The target is an ADF-H domain-containing protein from Tracheophyta.

Target sequence: MSNSASGMAVCDECKHKFQDLKAKRSFRFIVFKINEKVQQVVVDKVGQPGESYDDFTACLPADECRYAVFDFDFVTDENCQKSKIFFISWAPDTSRVRSKMLYASSKDRFKRELEGIQVELQATDPSEMSMDIVKARAL

Starting binder sequence: QLLEIVGDYFYEEFQKLWDKPDEVLERFYNKVMKFLEEIKEKIKNKGSPEELAKAFKEMAEFVEELQ

Co-folded model of the target and the binder:
């Protein structure tokens, strides 16, 4: 049986903010980071409900890794309003390799704490998470 | 699930390689990402257990070479 302690621990605030996003739609997005000094995944930033996808992508550093969730609202071809919760693993090519490995190896443990993720994206630059890609994955 | 098993394997191997030079870690990272994509494709296309076993064997040989 695998040890659930594999990977970085998850700060309780991450779970609380995610629950608020999911249950109350209190945030459009949450950006998380690994804080190596405390060896935990912690909240980096939150996005208010009125913030756009562009506001979200602007929160992702060009040379540092992050995890994020985004509450994506869209309209289907039948004009039905829907939403899906995306999990984004941001690992730019210019980030340090140890950071990329740390985020990659901790991802599964972190995701297990976030019940209700509907779509997962891996991105190394903004073109891999363009609105066209997001809409195609939302179905 | 197979992907959970793969994740645990890479976490363990990552720990063993932590002190290696960045160039070694970059090669490991790139190979892991390619391997994960290959495994996802073989699962999607209903690949045989033999194809999966071959992919795992090749990855293990790569990791052993790095150590």
């Amino acid at each position: 049986m695998s040890n659930s302690a594999s990977g970085m621990a998850v700060c309780d605030e991450c779970k609380h903010k995610f629950q608020d996003l999911k249950a109350k739609r209190s945030f459009r997005f949450i950006v998380f980071k690994i804080n190596e000094k405390v060896q935990q995944v912690v909240v980096d930033k939150v996005g208010q409900p009125g913030e756009s996808y562009d506001d979200f992508t602007a929160c992702l550093p060009a040379d540092e890794c992050r995890y994020a969730v985004f509450d994506f609202d869209f309209v289907t071809d039948e004009n039905c309003q829907k939403s899906k919760i995306f999990f984004i693993s941001w690992a730019p090519d210019t980030s340090r390799v140890r950071s990329k490995m740390l985020y990659a190896s901790s991802k599964d443990r972190f995701k297990r704490e976030l019940e209700g993720i509907q779509v997962e994206l891996q991105a190394t630059d903004p073109s891999e998470m363009s609105m066209d890609i997001v809409k195609a994955r939302a179905l | 699930q197979l992907l959970e098993i793969v994740g645990d394997y890479f976490y363990e191997e990552f720990q063993k390689l932590w002190d290696k030079p960045d160039e070694v870690l970059e090669r490991f990272y790139n190979k892991v990402m390619k391997f994960l994509e290959e495994i996802k494709e073989k699962i999607k296309n209903k690949g045989s257990p033999e194809e999966l076993a071959k992919a795992f064997k090749e990855m293990a040989e790569f990791v052993e070479e790095l150590q």

Every structure and outcome here comes from computed predictions of the interface, not from measurements of structure or affinity.

How does the starting binder respond to p.Tyr11Val/p.Phe14Tyr/p.Asp19Pro/p.Asp22Leu?

Predicted affinity falls. Neither sequence can be placed reliably on the target, so contacts cannot say why. The starting binder remains the current lead.

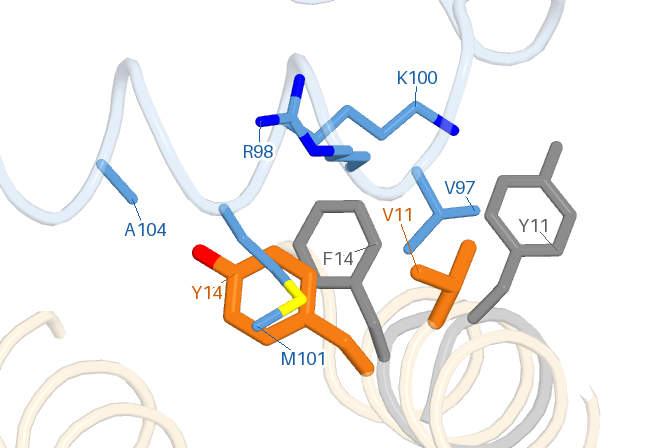
Changes p.Tyr11Val/p.Phe14Tyr near target Val97, Arg98 and Met101, with the old binder laid onto the new pose (old side chains gray, new orange, target blue). In every panel, a dashed line is a polar contact in that particular model; the text counts only contacts that most of the models share.

What does p.Leu3Ile do?

Predicted affinity is about the same. Swapping these isomers in the binder's first helix leaves its placement uncertain, and the change is dropped.

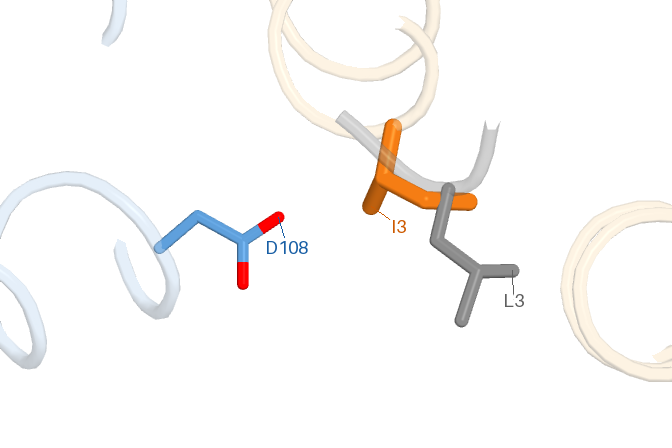
Change p.Leu3Ile beside target Asp108.

What follows from p.Leu36Arg, in the second helix?

The modelled interface improves. The binder now has a defined pose, in which its Arg36 forms a salt bridge with target Asp108. That pairing, impossible for leucine, presumably outweighs repulsion from nearby target Lys107. This mutant becomes the current lead.

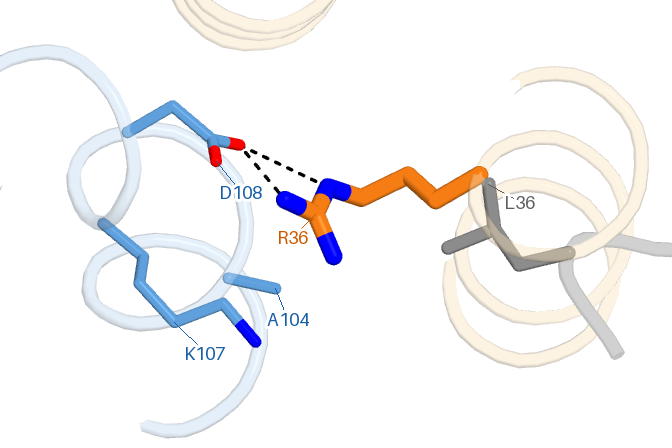
Change p.Leu36Arg with target Ala104, Lys107 and Asp108.

How does p.Leu3Met fare?

It is predicted to improve binding and is kept. Leucine only grazes target Asp108, whereas methionine rests against it, perhaps because its unbranched chain reaches farther. Binder Glu12 also gains contact with target Ser6.

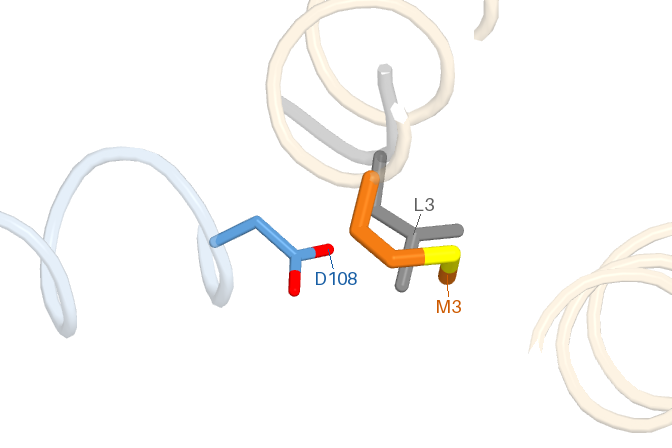
Change p.Leu3Met beside target Asp108.

What happens with p.Phe14Met, farther along the first helix?

Predicted affinity holds steady, so Phe14 stays. Both side chains lie against target Met101 and Leu102, with methionine trading target Arg98 for Ser105. Binder Trp18 and Leu25 gain contact with target Met101, but losses elsewhere, including binder Tyr11's hydrogen bond to target Gln39, may offset this.

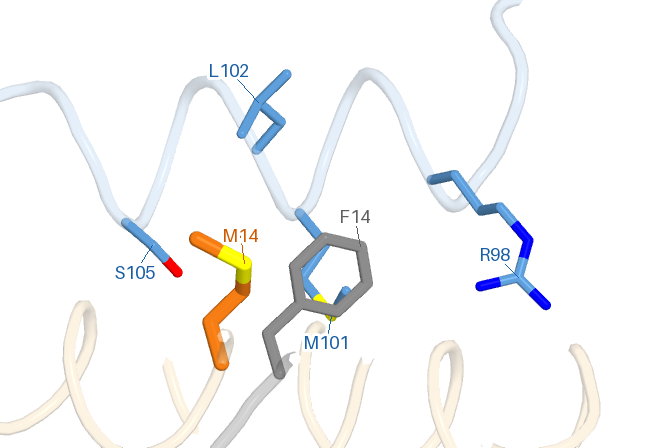
Change p.Phe14Met among target Arg98, Met101, Leu102 and Ser105.

What is the effect of p.Met3Asp/p.Gly7Asn/p.Asp8Trp/p.Arg36Val?

Predicted affinity falls sharply, and the mutant, lacking a reliable pose, is discarded. It removes the side chains behind the salt bridges from binder Asp8 to target Arg109 and binder Arg36 to target Asp108. It also puts a negative charge where binder Met3 meets that aspartate, and enlarges Gly7. Any of these could contribute.

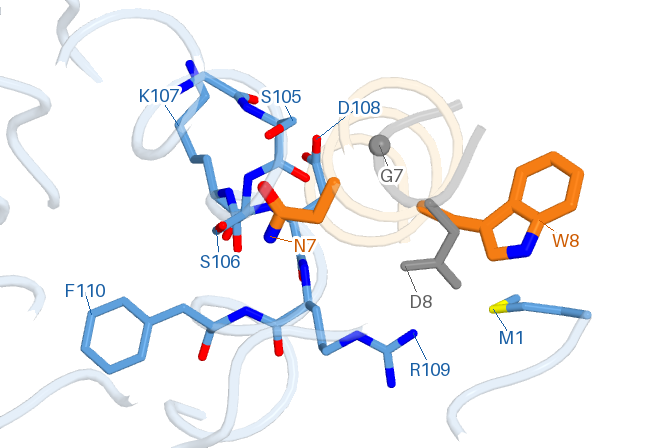
Changes p.Gly7Asn/p.Asp8Trp, laid onto the earlier pose, near target Ser105, Asp108 and Arg109.

What does p.Gly7Arg do alone?

It is predicted to impair binding severely, and no dependable pose remains. Binder Gly7 just brushes Ser105 on a target helix, which suggests that the helices approach too closely here to admit a large side chain. Glycine stays.

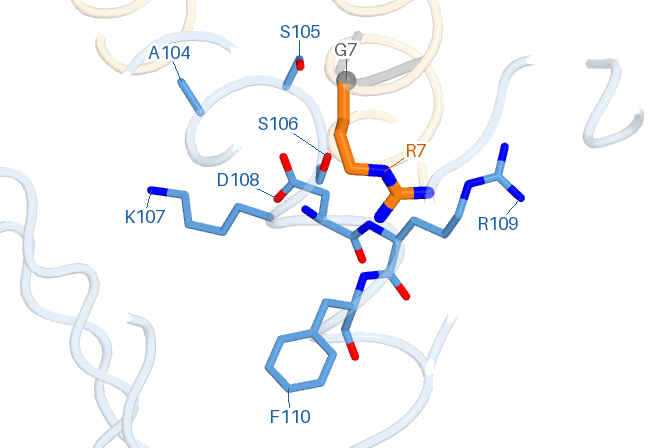
Change p.Gly7Arg, laid onto the earlier pose, near target Ala104, Ser105 and Asp108.

How does p.Glu4Asp/p.Gln15Arg/p.Leu25Tyr/p.Phe28Leu compare with the current lead?

Predicted affinity is far lower, placement becomes uncertain, and nothing is kept. In the current lead, Glu4 forms a salt bridge with target Arg112, Gln15 skims target Leu102, Leu25 lies against target Val97 and Arg98, and Phe28 meets target Met101. A shorter acid or reshaped nonpolar surface might spoil the fit, but no change is isolated.

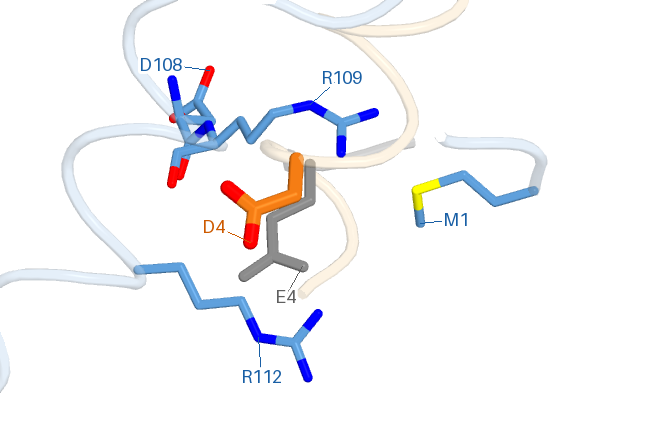
Change p.Glu4Asp, laid onto the earlier pose, near target Asp108, Arg109 and Arg112.

What comes of p.Asn30Lys, in the second helix?

Predicted affinity rises, and Lys30 is carried forward. Neither side chain touches the target consistently. Binder Trp18 gains contact with target Leu102, while binder Glu12 and Tyr29 lose their packing against target Ser6 and Ala104, respectively. These shifts do not clearly explain the gain.

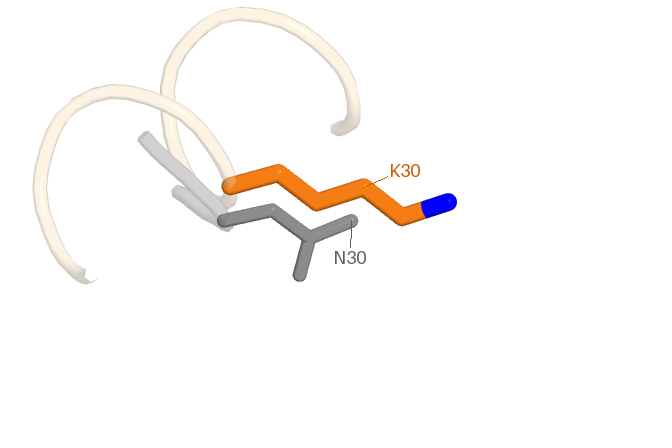
Change p.Asn30Lys, with no target residue close enough to draw.

Where does p.Glu12Asn/p.Phe28Tyr/p.Ile43Leu/p.Val63Ala leave the binder?

Predicted affinity is essentially unchanged, and the current lead stands. Binder Asn12 hydrogen-bonds to target Ser6, which glutamate only grazes. Meanwhile, target Met101 loses contact with binder positions 28 and 32 and gains Leu25, so the effects may cancel. Binder positions 43 and 63 make no lasting target contact.

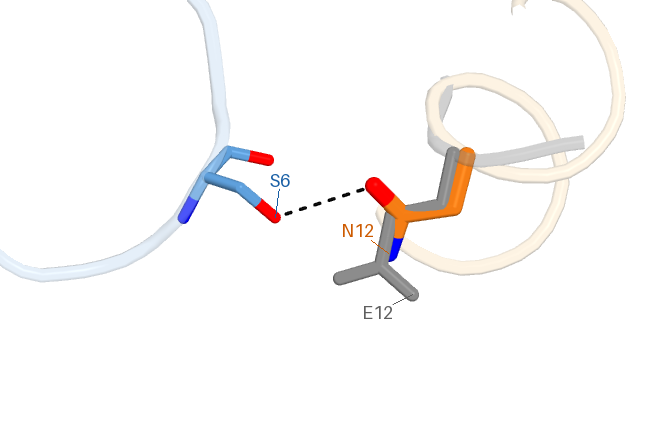
Change p.Glu12Asn beside target Ser6.

What about p.Gly7Phe/p.Trp18Asp/p.Glu26Trp?

The modelled interface deteriorates greatly, leaving no trustworthy pose, and the mutant is set aside. In the current lead, Trp18 lies against target Arg98 and Leu102, with a backbone hydrogen bond to the former, while Glu26 touches target Val97 and pairs with Lys100. Replacing them may be costly, although crowding at binder position 7 could suffice.

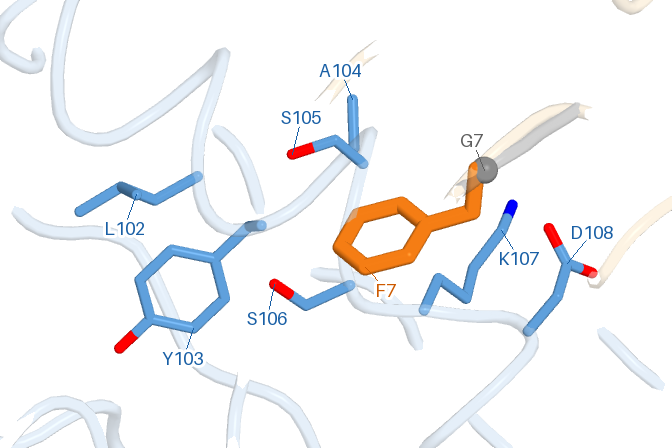
Change p.Gly7Phe, laid onto the earlier pose, near target Ala104, Ser105 and Asp108.

How does the binder respond to p.Glu4Ile/p.Phe14Gly/p.Lys46Gly/p.Val63Ala?

Predicted affinity is higher, and all four changes are kept. Binder Ile4 gives up glutamate's salt bridge with target Arg112 but touches target Arg109 as well as Asp108 and Arg112, plausibly through their nonpolar stems. Binder Gly14 loses phenylalanine's packing against target Arg98, Met101 and Leu102, while positions 46 and 63 have no steady target contact. No single change can take the credit.

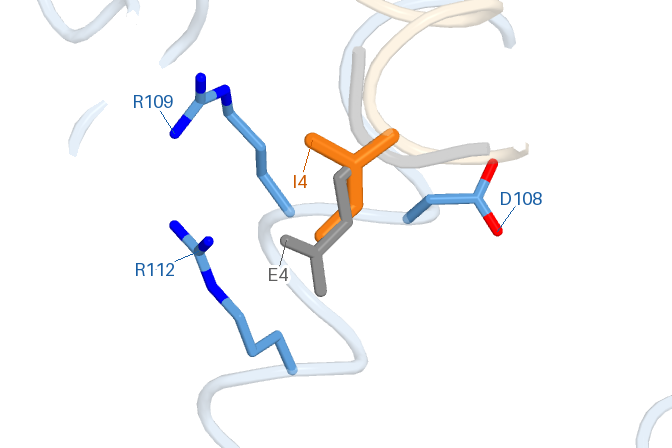
Change p.Glu4Ile with target Asp108, Arg109 and Arg112.

What results from p.Phe10Met/p.Gly14Ser/p.Pro49Ala?

The modelled interface improves, making this mutant the current lead. Where binder Phe10 only skims target Ser105, methionine settles against target Met101, Ala104 and Ser105. Binder Ser14 meets target Met101 more fully than glycine does. Closer packing may be responsible, though alanine at position 49, which lacks steady target contact, could also stabilize the third helix.

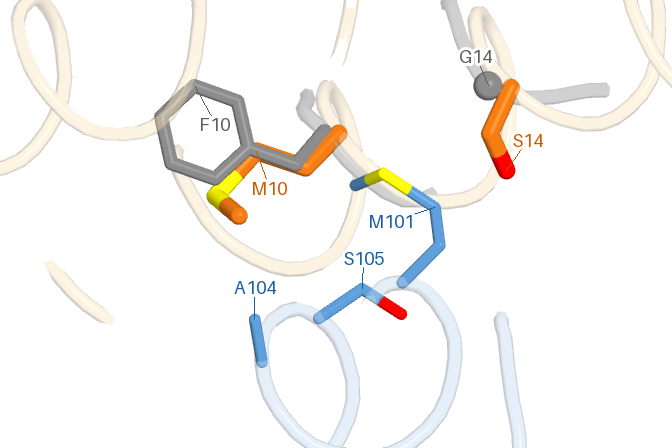
Changes p.Phe10Met/p.Gly14Ser with target Met101, Ala104 and Ser105.

What does the reversal p.Met10Phe show?

It is predicted to impair binding, so Met10 stays, now with evidence of its own contribution. Phenylalanine reaches the same target residues, but binder Asp8 and Glu12 lose contacts with target Ser6, and binder Ser14 with target Met101. Despite some gains elsewhere, the rigid ring may seat the first helix less well.

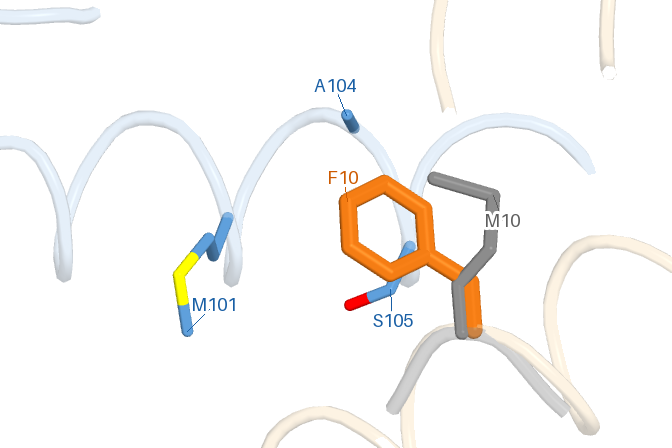
Change p.Met10Phe with target Met101, Ala104 and Ser105.

How does p.Phe28Met fare in the second helix?

Predicted affinity is lower, and Phe28 is retained. Either side chain touches target Met101, but in the mutant binder Met10 and Trp18 lose contact with it, and binder Arg36 nears the like-charged target Lys111. The ring may help organize the surrounding nonpolar cluster.

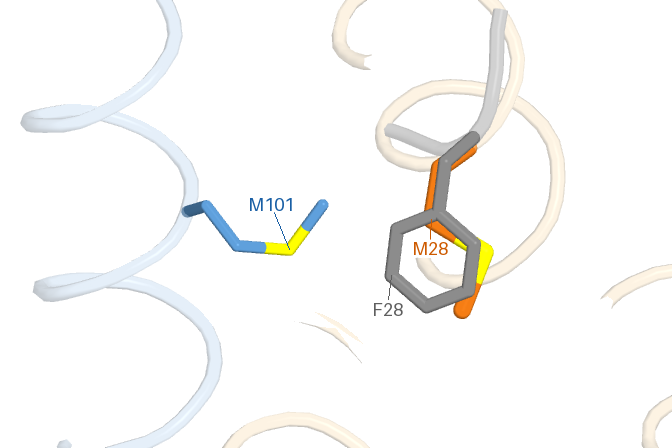
Change p.Phe28Met beside target Met101.

What happens with p.Leu2Ile/p.Ile4Glu/p.Ser14Gly/p.Val24Ile?

The modelled interface deteriorates, and the current lead is kept. Binder Glu4 restores the salt bridge with target Arg112, yet Gly14 scarcely reaches target Met101, binder Val32 loses it, and binder Asp8 and Glu12 lose contacts with target Ser6. Binder positions 2 and 24 make no steady target contact. The losses may outweigh the salt bridge, but the changes are not separated.

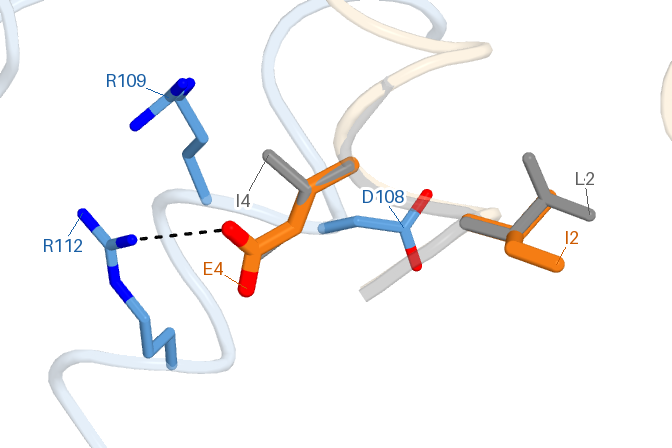
Changes p.Leu2Ile/p.Ile4Glu with target Asp108, Arg109 and Arg112.

The best design overall carries p.Leu3Met/p.Glu4Ile/p.Phe10Met/p.Phe14Ser/p.Asn30Lys/p.Leu36Arg/p.Lys46Gly/p.Pro49Ala/p.Val63Ala. Its interface is confidently modelled, and its predicted affinity is far higher than the starting binder's.

Final binder sequence: QLMIIVGDYMYEESQKLWDKPDEVLERFYKKVMKFREEIKEKIKNGGSAEELAKAFKEMAEFAEELQ

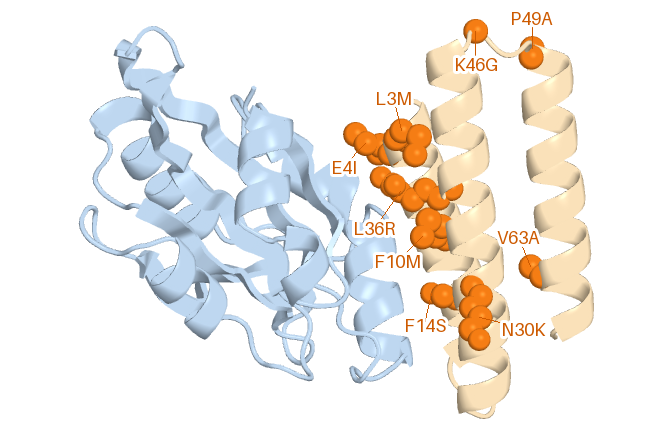
The final complex, with the target pale blue, the binder pale orange and side chains that differ from the start as orange spheres.

The predictions favor a binder whose first two helices surround target Met101 with mostly nonpolar side chains. Flexible methionine is preferred at binder position 10 and phenylalanine at 28, joined by a small Ser14 and by Trp18, Tyr29 and Val32. Nearby, binder Tyr11 covers target Leu102 and the Ser6 loop, while binder Met3 and Ile4 lie against the charged patch around target Asp108.

Around this core, the models favor complementary charges: binder Arg36 for target Asp108, and binder Asp8, Asp22 and Glu26 for target Arg109, Arg98 and Lys100, respectively, although only Arg36 is tested alone. A salt bridge from binder position 4 appears dispensable. The predictions argue against stripping several charged or aromatic contacts at once, and most clearly against bulk at binder position 7, where glycine faces target Ser105.